The target is a DUF1905 domain-containing protein from Actinomycetes.

Target sequence: MTHDASARSVDDEDDFEEFTFRARLQSDSDNAGAWTVVVWPGSYELLGSRMPVKVAGTVDDMPVSTSVLPFGDGAHMLPLRADVRRRLAARGTHLGDEVAVRLHRR

Starting nanobody binder, numbered sequentially along the chain: EVQLVESGGGLVQPGRSLTLSCAASGFTLSFYGMGWYRQAPGKQRELVAAIADDVIDYADSVKGRFTISRDNAKNSIYLQMNSLRPEDTALYYCARSSLSSNIRVSVWGQGTQVTVSS

A model of the two together, with the target as the first chain:
Amino acid sequence: MTHDASARSVDDEDDFEEFTFRARLQSDSDNAGAWTVVVWPGSYELLGSRMPVKVAGTVDDMPVSTSVLPFGDGAHMLPLRADVRRRLAARGTHLGDEVAVRLHRR
Amino acid sequence: EVQLVESGGGLVQPGRSLTLSCAASGFTLSFYGMGWYRQAPGKQRELVAAIADDVIDYADSVKGRFTISRDNAKNSIYLQMNSLRPEDTALYYCARSSLSSNIRVSVWGQGTQVTVSS
């Protein structure tokens, strides 16, 4: 058991909840340099939605503000813009490396 | 049946404009990440523009010249291509994001050719 969230939902205050997870940087192998993503397993249940959801937060302390996109199998993906990927690479974090993600709904 | 159909490609002179269209059937386009990709001869397929909800991103080579848009009522996306250059010559594809645990594109169109020649 990695992380527990309250079994009971609260109304609008769930929209301010911060989510934390670790995931590996992945790329779309069909399109070099286009998207680097992290996959958020179980996010459909956590967010209560299979739609794009606007989020803000950090990836290894790098600020991000974007939408997580439906990915399938109960998960969203967080696409990382090329500038974020370049900054991670400059710090020694590359494809296949694990990053810490902190997100909240915005 | 899930399908994507591109149209609007053609032969144009440098500096001219084209609008590409992609009509989706069999699914609701606005629920997915959608994109325009291109592949020039001898090159890898590359993302040109992507849209998910209100988040849009472009390849650096097309920023300021290309605009992606979405019309939910027509279940379609578009690519407005201005100030075309010979290096924009490619087969252009519309694509939908994967529904699986991988990040691969799950649905491709057949492509529409854009040729920019003086």

All structures and binding outcomes here are computed predictions, not laboratory measurements.

## Round 1

Problem: Binder Asp54, in CDR2, only grazes target Lys54 and Ser67. How does Asp54 to Tyr alter recognition of the target?

Solution: Predicted recognition worsens, so the starting design remains the template for further edits. No reliable binding pose emerges, possibly because the ring is too bulky here.

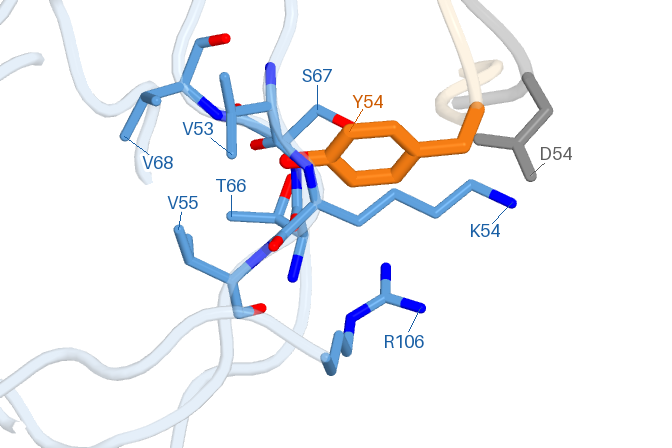
Binder Asp54 to Tyr near target Lys54 and Ser67, with the old side chain gray, the new one orange and target residues blue. In every panel, a dashed line is a polar contact in that particular model; the text goes by what most predictions agree on, which may be fewer bonds.

## Round 2

Problem: Binder Asp57, in CDR2, rests against target Arg81. Does Asp57 to Pro weaken the interaction?

Solution: Yes, the predicted interaction weakens, and Asp57 stays. The binder cannot be placed confidently. Proline removes a negative charge beside arginine and restricts the backbone, and either could matter.

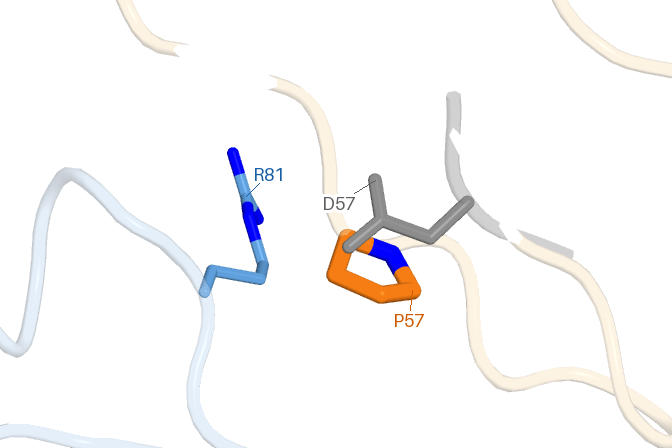
Binder Asp57 to Pro beside target Arg81.

## Round 3

Problem: Binder Arg104, in CDR3, forms a salt bridge with target Asp30. Is Arg104 to Leu harmful or helpful?

Solution: Neither, the prediction suggests, so the template stands. Leucine meets target Ser27 and Asp28, while binder Tyr37 loses target Asn31. The new packing may offset the lost contacts.

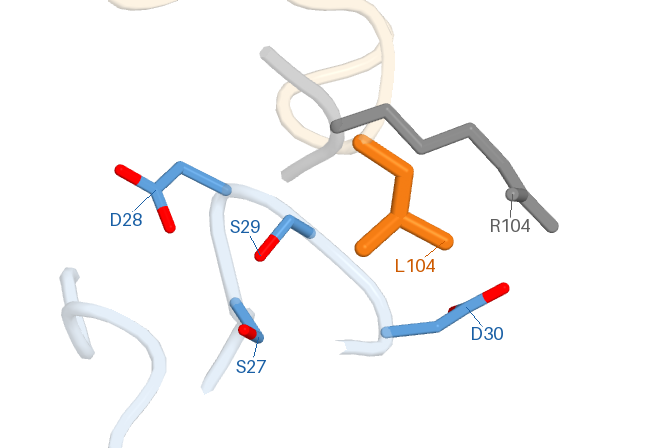
Binder Arg104 to Leu near target Ser27, Asp28 and Asp30.

## Round 4

Problem: Binder Asp54 still makes only glancing contact with target Lys54 and Ser67. How does Asp54 to Phe alter recognition?

Solution: Modelled recognition worsens, and the edit is dropped. The pose is uncertain. Since both aromatics fare poorly, bulk or lost charge is a likelier cause than tyrosine's hydroxyl.

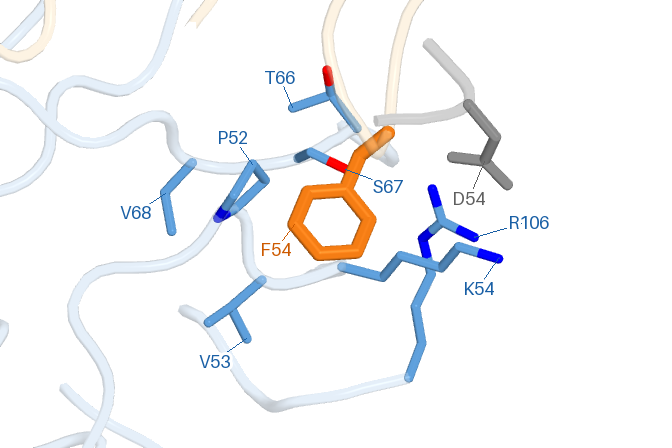
Binder Asp54 to Phe near target Lys54, Thr66 and Ser67.

## Round 5

Problem: In the binder's CDR2, Ala50 touches target Trp35 and Val55 touches target Thr66. Do Ala50 to Ser and Val55 to Gly together weaken the interaction?

Solution: Yes, they are predicted to weaken it, and neither is kept. No dependable complex results. Both reduce nonpolar surface, a plausible cost, but their effects cannot be separated.

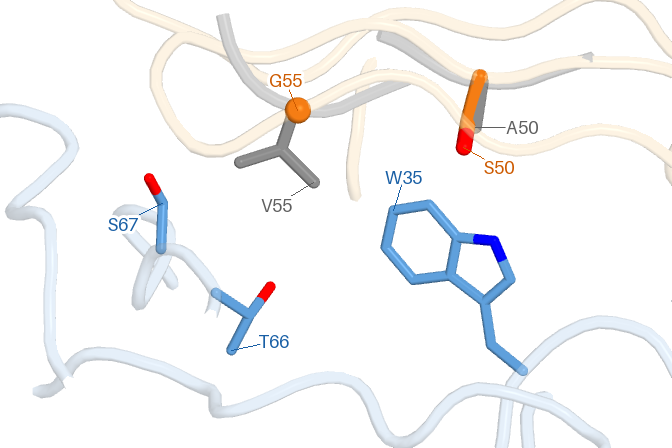
Binder Ala50 to Ser and Val55 to Gly near target Trp35 and Thr66.

## Round 6

Problem: Binder Leu99, in CDR3, brushes target Phe71 and Gly72. Is Leu99 to Trp harmful or helpful?

Solution: Apparently neither for predicted binding, so Leu99 stays. Tryptophan reaches target Trp35, Val37, Phe71 and Met77, and CDR2 gains contacts too. However, binder Ser100 loses its backbone hydrogen bond with target Phe71, so gains and losses may cancel.

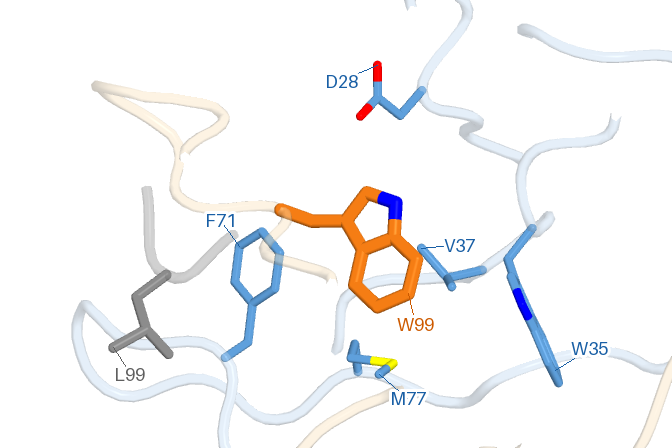
Binder Leu99 to Trp among target Trp35, Val37, Phe71 and Met77.

## Round 7

Problem: Binder Ser106, in CDR3, has no lasting contact with the target. How does Ser106 to Asp alter recognition?

Solution: Predicted recognition improves, and this variant becomes the template. Aspartate makes no steady contact either. Elsewhere, binder Gln44 gains target Ala32 and binder Val55 gains target Trp35 and Pro79, while binder Ser100 loses its bond to target Phe71. The benefit seems indirect, and its mechanism is unclear.

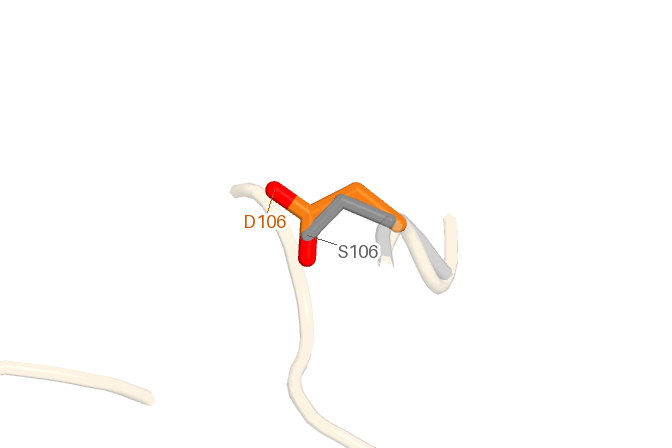
Binder Ser106 to Asp, with no target residue close enough to draw.

## Round 8

Problem: Binder Asp53, in CDR2, lies against target Pro52 and Leu69. Binder Asn102, in CDR3, skims target Ser27, Asp28 and Phe71. Do Asp53 to Tyr and Asn102 to Gly weaken the interaction?

Solution: No, the computed interaction tightens, and both join the template. Tyrosine keeps aspartate's partners and adds target Pro70, while glycine only grazes target Phe71. Binder Val55 also gains target Leu69. A ring probably suits this nonpolar patch better than a charge, though either edit could be responsible.

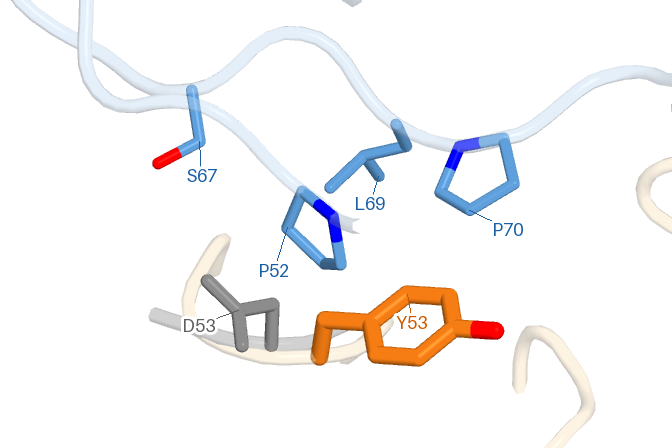
Binder Asp53 to Tyr beside target Pro52, Leu69 and Pro70.

## Round 9

Problem: Binder Ile103, in CDR3, nestles against target Ser27, Trp35, Val37 and Met77. Is Ile103 to His harmful or helpful?

Solution: Very harmful, according to the prediction, so the template stands. Histidine retains only target Trp35 and Met77, and the binder's framework loses contacts with target Asn31 and Ala32. A polar ring probably fits this largely hydrophobic patch poorly.

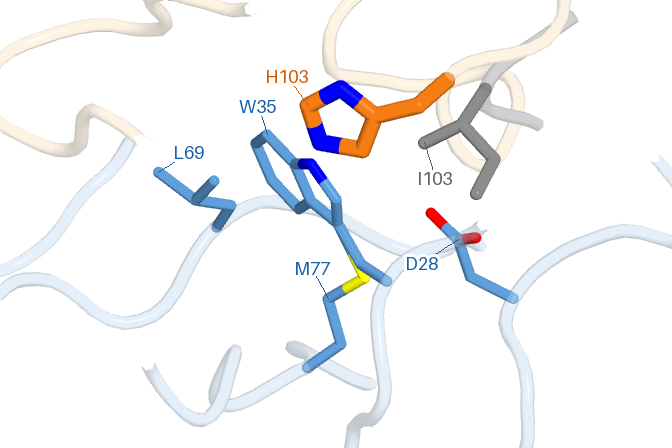
Binder Ile103 to His near target Trp35 and Met77.

## Round 10

Problem: Binder Ala52, in CDR2, touches target Trp35. How does Ala52 to Phe alter recognition?

Solution: Predicted recognition is essentially unchanged, and Ala52 stays. Phenylalanine keeps target Trp35 and adds Leu69, Pro70 and Met77. Yet binder Leu99 loses target Met77, and binder Val105 loses a backbone hydrogen bond to target Asp28. The ring may merely redistribute contacts.

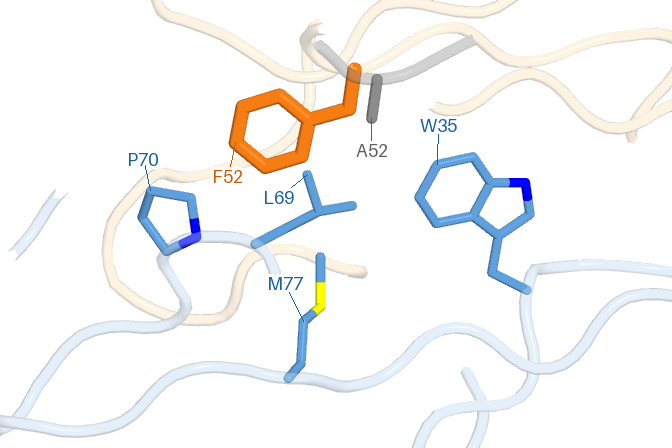
Binder Ala52 to Phe among target Trp35, Leu69, Pro70 and Met77.

## Round 11

Problem: Binder Ile103 still contacts target Ser27, Trp35, Val37 and Met77. Does Ile103 to Leu weaken the interaction?

Solution: No, the predicted interaction tightens greatly, and Leu103 enters the template. It sits against target Trp35, Met77 and Pro79. Binder Asp57 gains target Ala82, and binder Leu99 replaces Tyr53 against target Pro70, although binder Val105 loses its bond to target Asp28. Leucine is as large as isoleucine but branches farther from the backbone, so shape probably explains the gain.

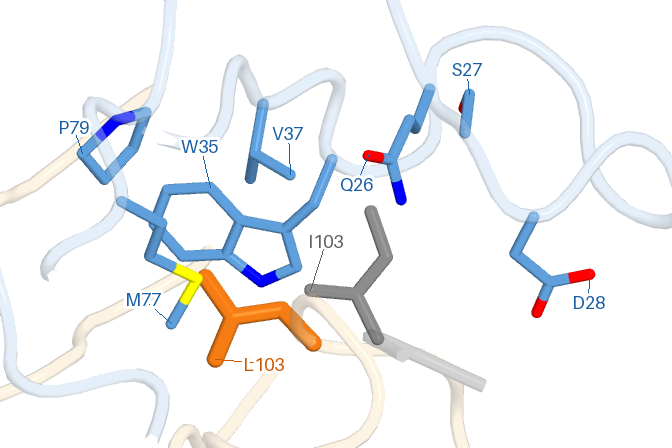
Binder Ile103 to Leu near target Trp35, Met77 and Pro79.

## Round 12

Problem: In the binder's CDR3, Ser97 scarcely reaches target Trp35, while Arg104 hydrogen-bonds to the backbone of target Ser27 and touches target Asp28. Are Ser97 to Glu and Arg104 to Tyr together harmful or helpful?

Solution: Very harmful to predicted binding, and both are dropped. No convincing pose is found. Burying glutamate's charge or losing arginine's hydrogen bond could contribute, but neither edit is tested alone.

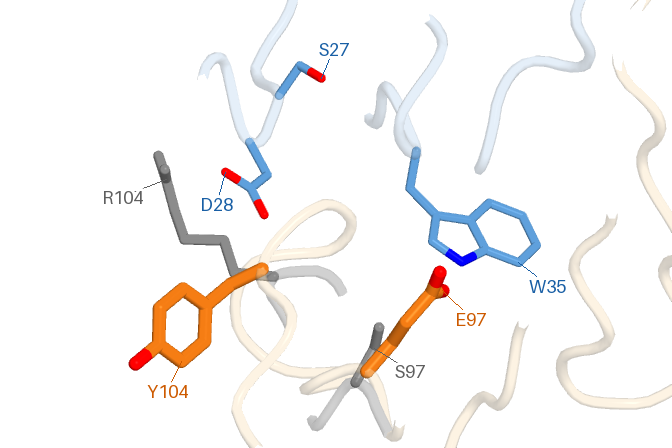
Binder Ser97 to Glu and Arg104 to Tyr near target Ser27, Asp28 and Trp35.

## Round 13

Problem: Binder Val55 now fits against target Trp35, Ser67, Leu69 and Pro79. How does Val55 to Thr alter recognition?

Solution: Modelled recognition worsens sharply, so Val55 stays. The binder's placement becomes uncertain. Threonine has nearly valine's shape but swaps a methyl for a hydroxyl, which is probably costly to bury among mostly nonpolar neighbours.

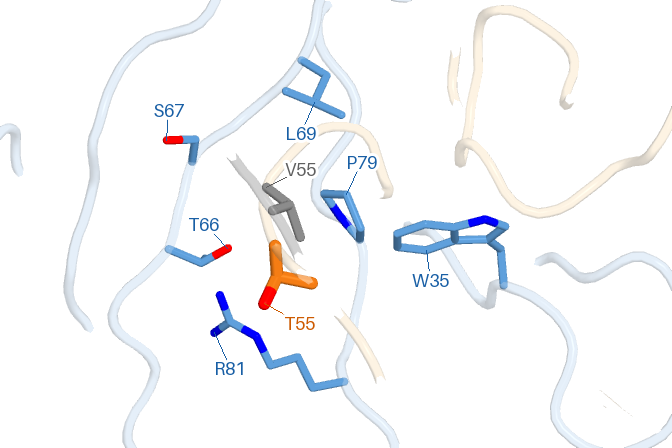
Binder Val55 to Thr near target Trp35, Ser67, Leu69 and Pro79.

## Round 14

Problem: Binder Leu99 contacts target Pro70 and Met77, while binder Gly102 brushes target Trp35, Val37, Phe71 and Met77. Do Leu99 to Trp and Gly102 to Phe weaken the interaction?

Solution: Yes, the computed interaction weakens, and the template stands. Tryptophan adds target Pro52 and Leu69 to leucine's partners, and phenylalanine meets target Val37. These contacts do not explain the decline. Tryptophan alone is neutral in round 6, which hints at phenylalanine as the cause, but that template differs.

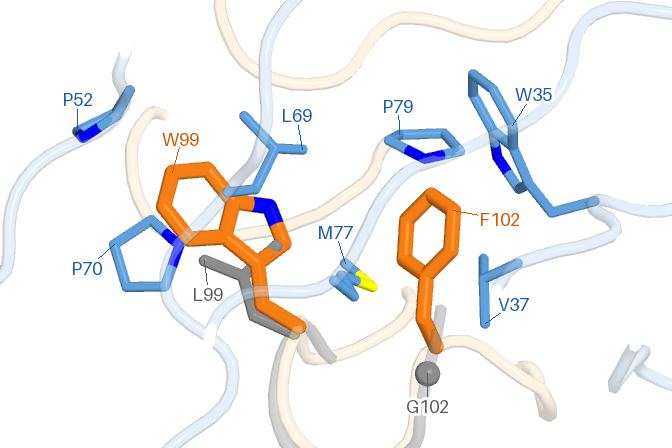
Binder Leu99 to Trp and Gly102 to Phe near target Val37, Pro52, Leu69, Pro70 and Met77.

## Round 15

Problem: Binder Ala52 still rests on target Trp35. Is Ala52 to Asp harmful or helpful?

Solution: Strongly harmful in the prediction, so the edit is discarded. No trustworthy pose remains. Because an earlier template tolerates the larger phenylalanine, charge against a nonpolar surface is a likelier cause than size.

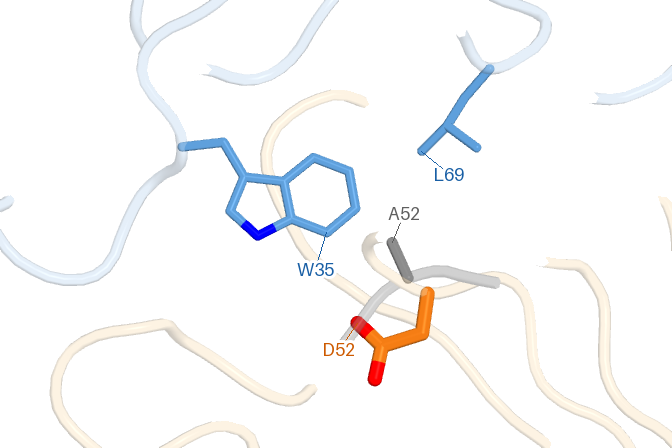
Binder Ala52 to Asp beside target Trp35 and Leu69.

## Round 16

Problem: Binder Leu103 presses against target Trp35, Met77 and Pro79. How does Leu103 to Ser alter recognition?

Solution: Predicted recognition becomes far worse, and Leu103 stays. The complex cannot be modelled confidently. Small, polar serine probably leaves this hydrophobic patch unfilled.

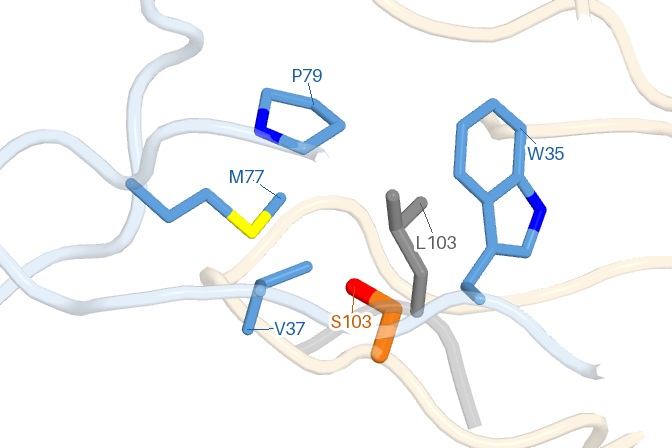
Binder Leu103 to Ser near target Trp35, Met77 and Pro79.

## What the predictions favor

The best design comes from round 11 and carries Asp53 to Tyr, Asn102 to Gly, Ile103 to Leu and Ser106 to Asp. It is predicted to bind far better than the starting design, with a confidently modelled interface.

Final sequence: EVQLVESGGGLVQPGRSLTLSCAASGFTLSFYGMGWYRQAPGKQRELVAAIAYDVIDYADSVKGRFTISRDNAKNSIYLQMNSLRPEDTALYYCARSSLSSGLRVDVWGQGTQVTVSS

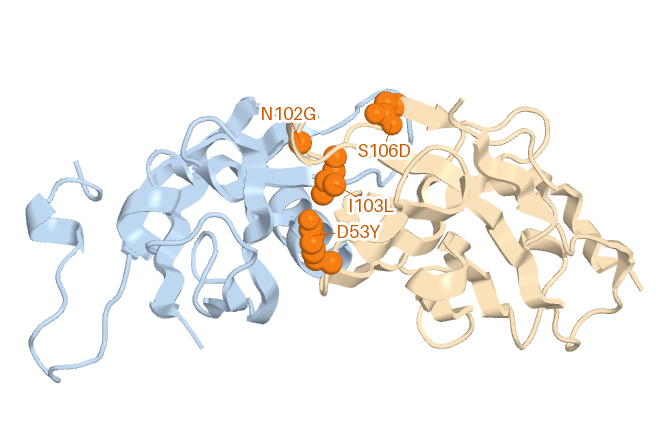
The final complex, with the target pale blue, the binder pale orange and side chains that differ from the start as orange spheres.

The predictions favor nonpolar side chains over target Trp35, Leu69, Met77 and Pro79, above all binder Leu103 and Val55. Shape appears to matter too, since leucine far outperforms isoleucine at 103. Binder Ala50, Ala52, Tyr53 and Leu99 extend this coverage, although Tyr53 is supported only together with Gly102.

Around this core, they favor acidic binder residues. In the final model, Asp54 hydrogen-bonds to target Ser67, while binder Asp57 and the untested Asp60 form salt bridges with target Arg85 and Arg86, respectively. Binder Asp106 seems to help indirectly. The unedited framework holds the target loop from Asn31 to Ala34, partly through backbone hydrogen bonds.

On the binder, the predictions argue against polar or charged replacements at 52, 55 and 103, aromatics at 54 and proline at 57. Larger rings at 52 or 99 add contacts without improving predicted binding.